# Fitting a minibinder to thiamine-phosphate synthase

How can a small protein cover a surface where oily side chains lie beside charged ones? This site on thiamine-phosphate synthase from Verrucomicrobiota mixes prolines, a valine and aromatic rings with acidic groups and loop backbone. Burying nonpolar surface is generally favorable, but a polar group stripped of water needs a new partner.

Target sequence: MSVAHPVLDRAVALYTFVDTAYLGGRPVEAIAEQLCAGGSDLIQLRAKGSSPAEVRSLAERIHPITSRAGVPLVINDHPGIAADLGVEFCHLGQEDFFDAGHTRVGELPGGSRGRPVYGLSTHAPEQAARAVAAGPAYIAIGPVYPTGTKPGARPVTLDYVRWAATNVSIPWFAIGGITLANLGDVMEAGARRICVVSAILNAPDIPQACQEFKTRLLSSRG

Starting minibinder, 63 residues: QDDDDYTLKDAFKDMIGSADFFRRGILAKYESGKLSKEEYEKQLKKLNEGVAFYKKQYEEEYG

The structures here are computed, and every effect on binding is a prediction drawn from them, not a measurement. Each trial edits the parent sequence, meaning the best design so far, and is judged against it. Edited positions always belong to the binder.

## p.Phe21Arg

Hypothetically, would p.Phe21Arg make this binder worse or better at binding the target? Worse, by prediction, so the parent sequence stands.

In the binder's first helix, Phe21 rests against the target's Pro125, Glu126 and Ala129. With arginine there, the binder cannot be placed reliably. Arginine might in principle pair with the glutamate, but it is probably a poor substitute for a flat, nonpolar ring over proline and alanine.

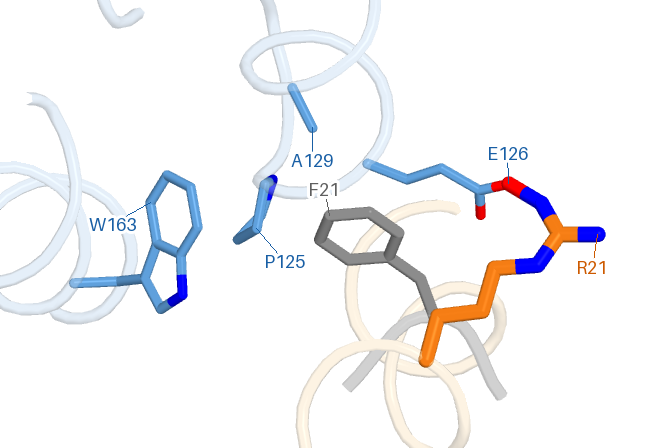
The p.Phe21Arg edit beside target Pro125, Glu126, Ala129 and Trp163, with the old side chain gray, the new one orange and target residues blue. Throughout, dashed lines are the polar contacts of just the one model drawn; a bond that most other predictions lack is treated as absent in the text.

## p.Asp14Arg

Following p.Asp14Arg, how does the binder compare with the parent sequence? It is predicted to bind worse, and the edit is dropped.

Asp14, also in the first helix, only grazes the target's His123, Ala124 and Gln127. The variant has no dependable modeled arrangement, so contacts cannot settle the cause. A long, positive side chain may be hard to accommodate where a short, negative one sits.

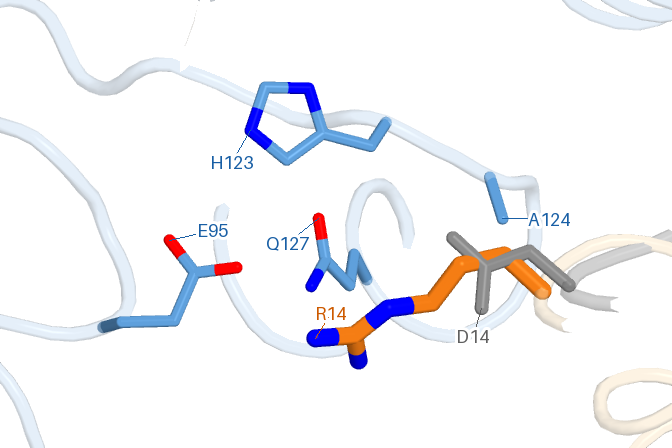
The p.Asp14Arg edit with target Glu95, His123, Ala124 and Gln127.

## p.Met15Gln and p.Tyr54Glu

Does the variant with p.Met15Gln and p.Tyr54Glu retain, exceed or fall short of the parent sequence's binding? It is predicted to fall short, and neither edit is kept.

Met15 in the first helix lies against the target's Pro125, Val156, Asp159 and Tyr160. From the second helix, Tyr54 also meets target Val156 and Asp159, hydrogen bonding to the latter. The variant's placement is uncertain. Both edits make a largely nonpolar contact more polar, and glutamate could repel the target's aspartate, but this trial cannot divide the blame.

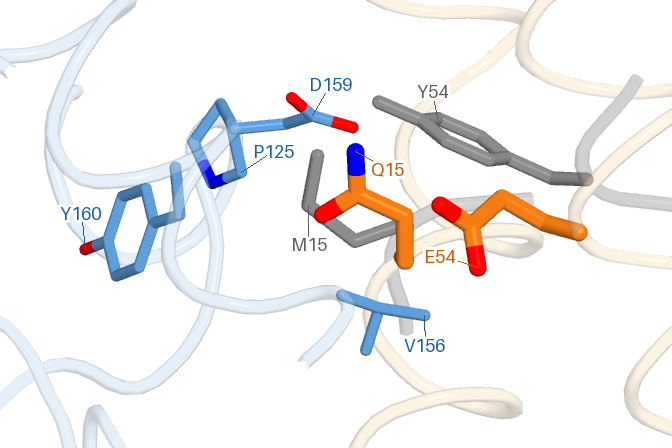
The p.Met15Gln and p.Tyr54Glu edits with target Pro125, Val156, Asp159 and Tyr160.

## p.Tyr6Arg

Would p.Tyr6Arg be expected to weaken binding or strengthen it? The expectation is weaker binding, so tyrosine stays.

Tyr6, in the binder's opening loop, leans on the target's His123 and Pro143, while its backbone hydrogen bonds to that of target Thr147. The arginine variant yields no trustworthy complex. A positive charge plausibly suits these histidine and proline rings less well than a neutral side chain does.

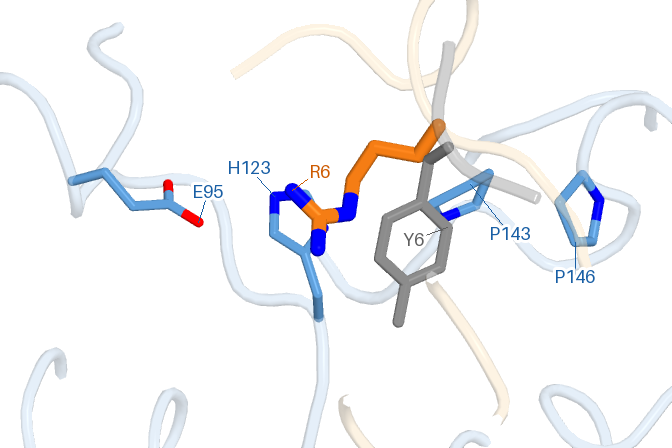
The p.Tyr6Arg edit with target Glu95, His123, Pro143 and Pro146.

## p.Asp4Leu and p.Asp14Ile

After p.Asp4Leu and p.Asp14Ile, how does binding compare with that of the parent sequence? It is computed to be worse, and both edits are set aside.

Loop residue Asp4 makes a backbone hydrogen bond with the target's Thr147, and Asp14 skims target His123, Ala124 and Gln127. No convincing position emerges for the variant. Losing the acids could unsettle the loop, or branched isoleucine could fit badly; either edit might be responsible.

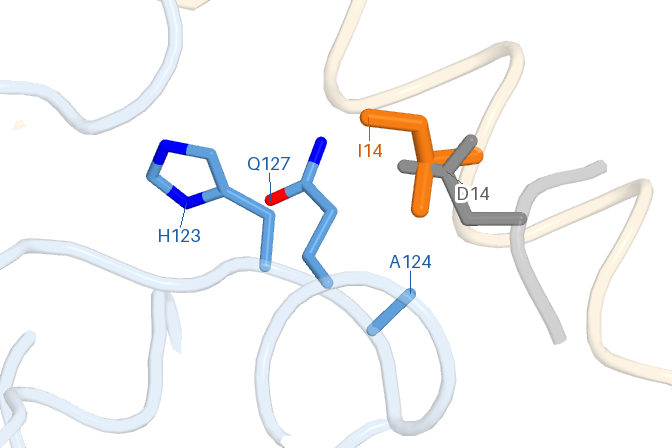
The p.Asp14Ile edit with target His123, Ala124 and Gln127.

## p.Gly50Arg

Does the p.Gly50Arg variant retain, exceed or fall short of the parent sequence's binding? It is predicted to exceed it, and becomes the parent sequence.

Gly50 in the second helix has no lasting contact with the target, whereas arginine just reaches target Asp159. Elsewhere, binder Asp14 settles against target Ala124, and binder Met15 leaves target Pro125. A positive charge near the target's aspartate probably helps, and replacing flexible glycine may also steady the helix.

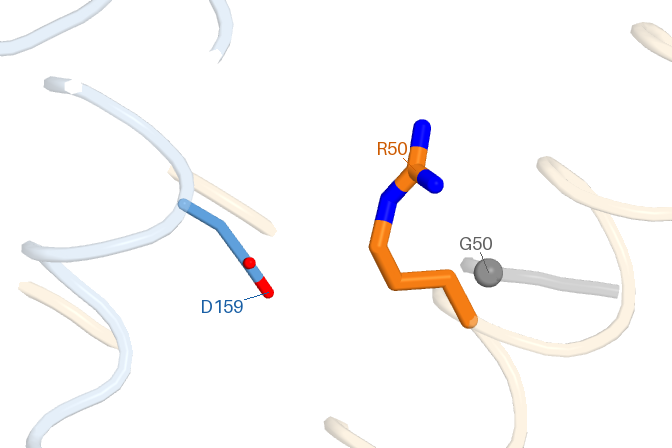
The p.Gly50Arg edit with target Asp159.

## p.Phe22Trp

Hypothetically, would p.Phe22Trp make binding worse or better? Better, as modeled, and the edit joins Arg50 in the parent sequence.

Phe22 in the first helix touches the target's Pro125 and Trp163. Tryptophan keeps the Trp163 contact and trades the proline for target Asp159. Binder Met15 and Ser18 now meet that proline, and Ser18 hydrogen bonds to the backbone of target Glu126, although binder Asp14 loses target Ala124. The gain may come from the broader ring, the adjustments around it, or both.

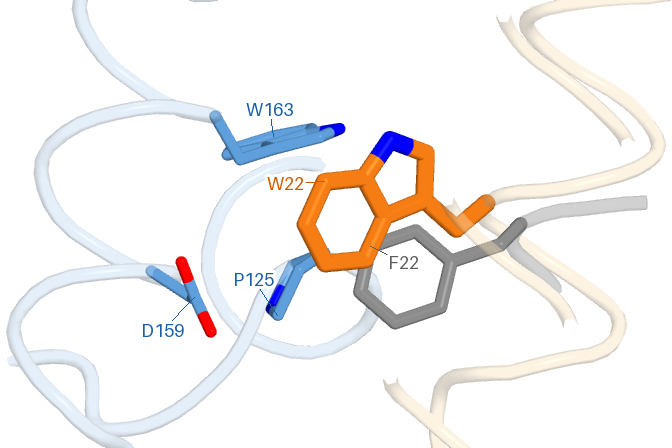
The p.Phe22Trp edit with target Pro125, Asp159 and Trp163.

## p.Phe12Leu

Following p.Phe12Leu, how does the binder compare with the parent sequence? It is predicted to bind comparably, so phenylalanine remains.

Either side chain reaches from the first helix to the target's Val156, suggesting that this contact needs no aromatic ring. Binder Trp22 gains target Pro125, while binder Asp2 loses its salt bridge to target Lys48 and binder Leu8 parts from target Pro146. These shifts have no evident net effect.

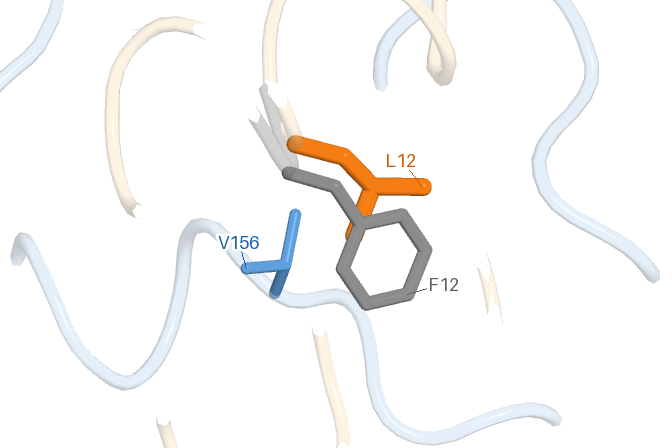
The p.Phe12Leu edit with target Val156.

## p.Trp22Ile and p.Phe53Glu

Does the variant with p.Trp22Ile and p.Phe53Glu match, surpass or trail the parent sequence? It surpasses it in predicted binding, and both edits are carried forward.

Ile22 contacts the target's Pro125 and Trp163, giving up Asp159. Binder Phe21 gains target Trp163, and binder Asp14 regains target Ala124. Binder Met15 loses target Pro125, and binder Ser18 loses its hydrogen bond. Binder Arg50 no longer nestles against target Asp159, though the two share a salt bridge in this design.

Position 53, in the second helix, makes no persistent target contact with either side chain. The smaller isoleucine may let its neighbors fit better, but an indirect effect of glutamate is also possible, so the credit belongs to the pair.

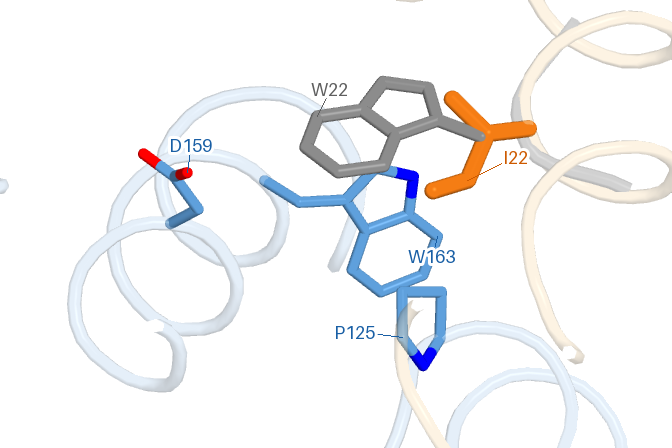
The p.Trp22Ile edit with target Pro125, Asp159 and Trp163.

## p.Tyr6Gln and p.Asp14Asn

Would p.Tyr6Gln with p.Asp14Asn be expected to make binding worse or better? Neither, by prediction, and the parent sequence is unchanged.

Gln6 keeps tyrosine's contacts with the target's His123 and Pro143, but loses Pro146 and the backbone hydrogen bond to Thr147. Asn14 meets target Ala124 as aspartate does, and binder Met15 recovers target Pro125. Set beside the earlier arginine variants, this suggests that neutral amides are easier to accommodate at these positions.

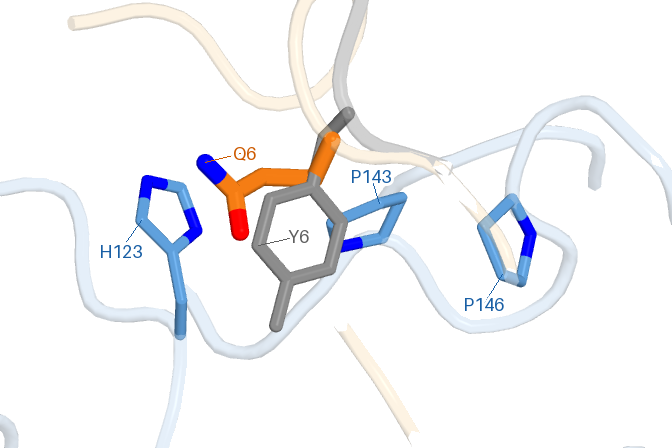
The p.Tyr6Gln edit with target His123, Pro143 and Pro146.

## p.Asp2Glu

After p.Asp2Glu, how does binding compare with that of the parent sequence? It is computed to be similar, and the edit is not adopted.

In the parent sequence, loop residue Asp2 now forms a salt bridge with the target's Arg46. Glutamate, with the same charge and an extra methylene, finds no regular partner. A bridge so near the chain's end may be too mobile to contribute much.

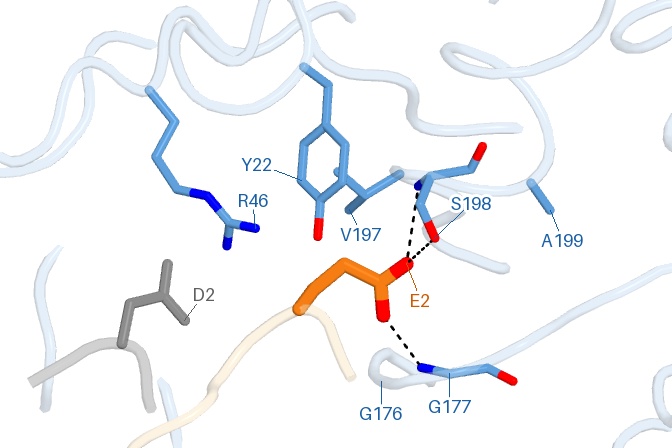
The p.Asp2Glu edit, with the old binder laid onto the new pose, near target Tyr22, Arg46, Val197 and Ser198.

## p.Arg50Leu

Does the p.Arg50Leu variant retain, exceed or fall short of the parent sequence's binding? It is predicted to fall far short, so arginine stays.

Leucine lies against the target's Arg154 and cannot replace the salt bridge to Asp159. Binder Tyr6 and Leu8 also lose their backbone hydrogen bonds with target Thr147, and Leu8 leaves target Gly148. New contacts fail to compensate: binder Leu8 against target Thr147, binder Met15 against target Pro125, and a hydrogen bond from binder Asp14 to target Gln127. The charge pair probably helps hold the whole binder in register.

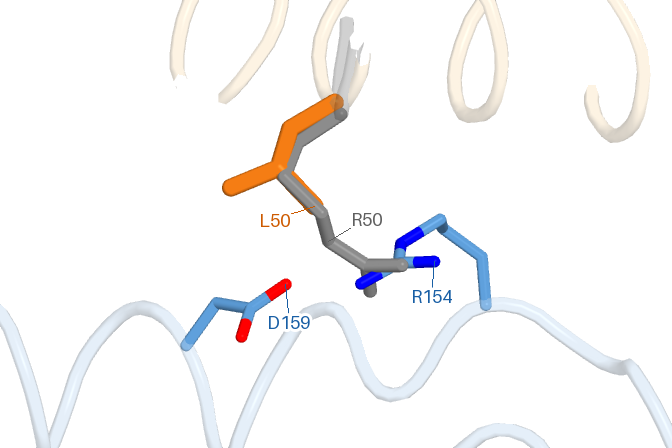
The p.Arg50Leu edit with target Arg154 and Asp159.

## p.Asp3Ala

Hypothetically, would p.Asp3Ala make this binder worse or better? Neither: predicted binding is about the same, and the parent sequence stands.

Asp3 in the opening loop only brushes the target's His123 and Pro143, and alanine has no sustained contact. There appears to be little to lose by trimming this side chain.

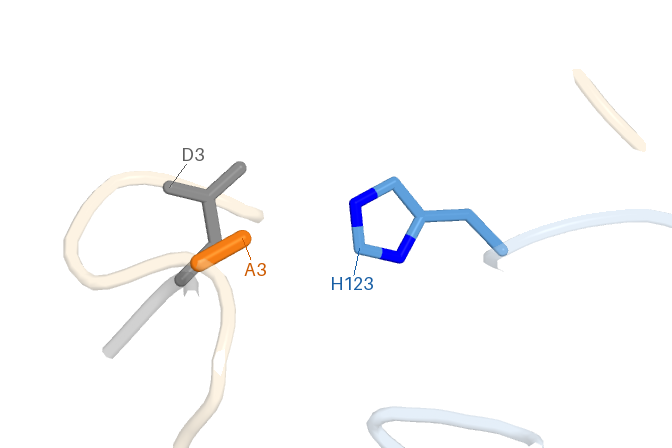
The p.Asp3Ala edit with target His123.

## p.Gln1Met and p.Ala52Glu

Following p.Gln1Met and p.Ala52Glu, how does the binder compare with the parent sequence? It is expected to bind comparably, and neither edit is kept.

Gln1, at the tip of the loop, has glancing contact with the target's Glu95 and His123, while methionine forms nothing consistent here. Position 52 in the second helix has no stable target partner before or after. Both positions seem peripheral.

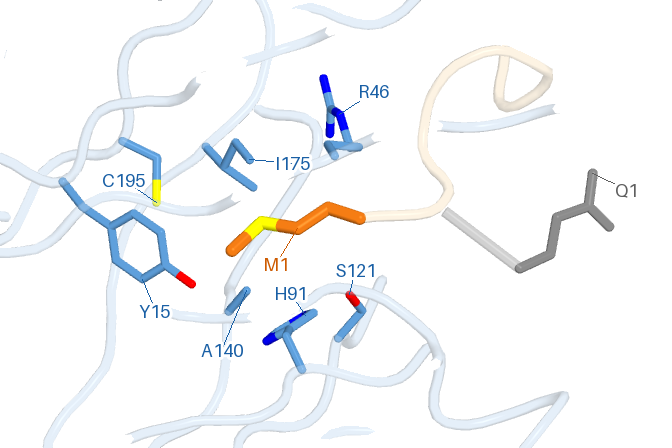
The p.Gln1Met edit, with the old binder laid onto the new pose, near target Tyr15, His91, Ile175 and Cys195.

## p.Tyr54Asn

Does the p.Tyr54Asn variant match, surpass or trail the parent sequence? It roughly matches it in predicted binding, so tyrosine remains.

Tyr54 covers the target's Val156 and Asp159 and hydrogen bonds to the aspartate; the shorter asparagine scarcely reaches either. Binder Phe21 also loses target Trp163. The contacts do not explain why this costs so little, though binder Arg50 may engage the aspartate well enough alone. The earlier loss with p.Met15Gln and p.Tyr54Glu therefore need not reflect the missing ring.

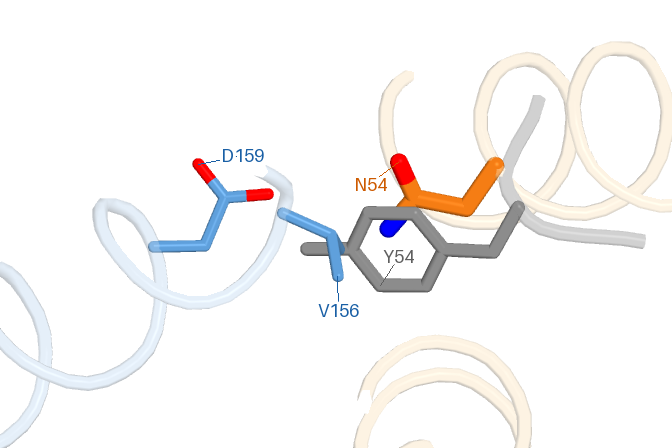
The p.Tyr54Asn edit with target Val156 and Asp159.

## p.Gln1Met

Would p.Gln1Met alone be expected to weaken binding or strengthen it? Neither, as modeled, and the parent sequence is retained.

In place of glutamine's light contact with target Glu95 and His123, methionine now tucks among the target's Tyr15, Phe17, His91, Ile175 and Cys195, with a backbone hydrogen bond to Asn76. These mostly nonpolar surroundings suit methionine, yet no advantage follows. Since the contacts do not hold when p.Ala52Glu accompanies the edit, the arrangement may be fleeting.

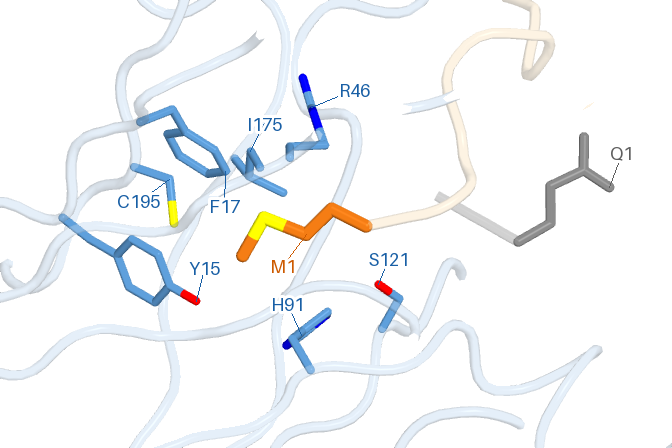
The p.Gln1Met edit, with the old binder laid onto the new pose, near target Tyr15, Phe17, His91, Ile175 and Cys195.

## The design with p.Phe22Ile, p.Gly50Arg and p.Phe53Glu

The best design overall differs from the start by these three edits. It is predicted to bind far better than the start, and its interface is modeled with confidence.

Final sequence: QDDDDYTLKDAFKDMIGSADFIRRGILAKYESGKLSKEEYEKQLKKLNERVAEYKKQYEEEYG

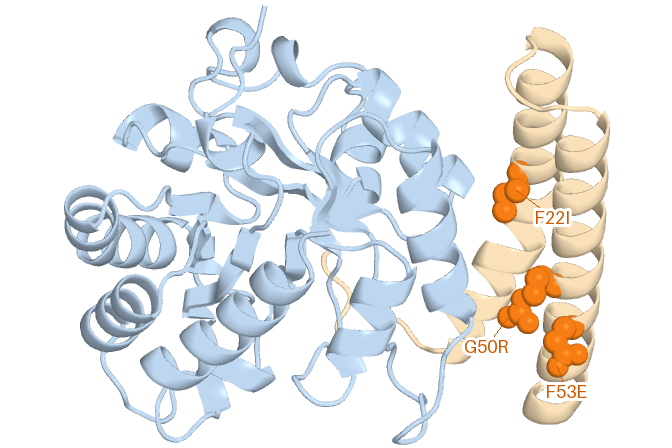
The whole final complex, with the target pale blue, the binder pale orange and side chains that differ from the start as orange spheres.

## What this target asks of a binder

The predictions favor a nonpolar face on the binder's first helix. Phe21 and Ile22 cover the target's Pro125 and Trp163, while Phe12 and Met15 cover its Val156. Leucine also serves at binder position 12. At position 22, tryptophan outranks phenylalanine, and isoleucine ranks higher still when accompanied by Glu53.

Beside this face, the predictions favor arginine at binder position 50, opposite target Asp159. Binder Tyr6 and Leu8 add backbone hydrogen bonds to target Thr147, though the first appears dispensable, and binder Lys29 hydrogen bonds to target Asn167. Binder positions 1 to 3 and 52 tolerate the edits tried, as position 54 tolerates asparagine.

The predictions disfavor arginine at binder positions 6, 14 and 21, the pairing of Gln15 with Glu54, and that of Leu4 with Ile14. Most of all, they argue against trading the binder's Arg50 salt bridge for a nonpolar contact.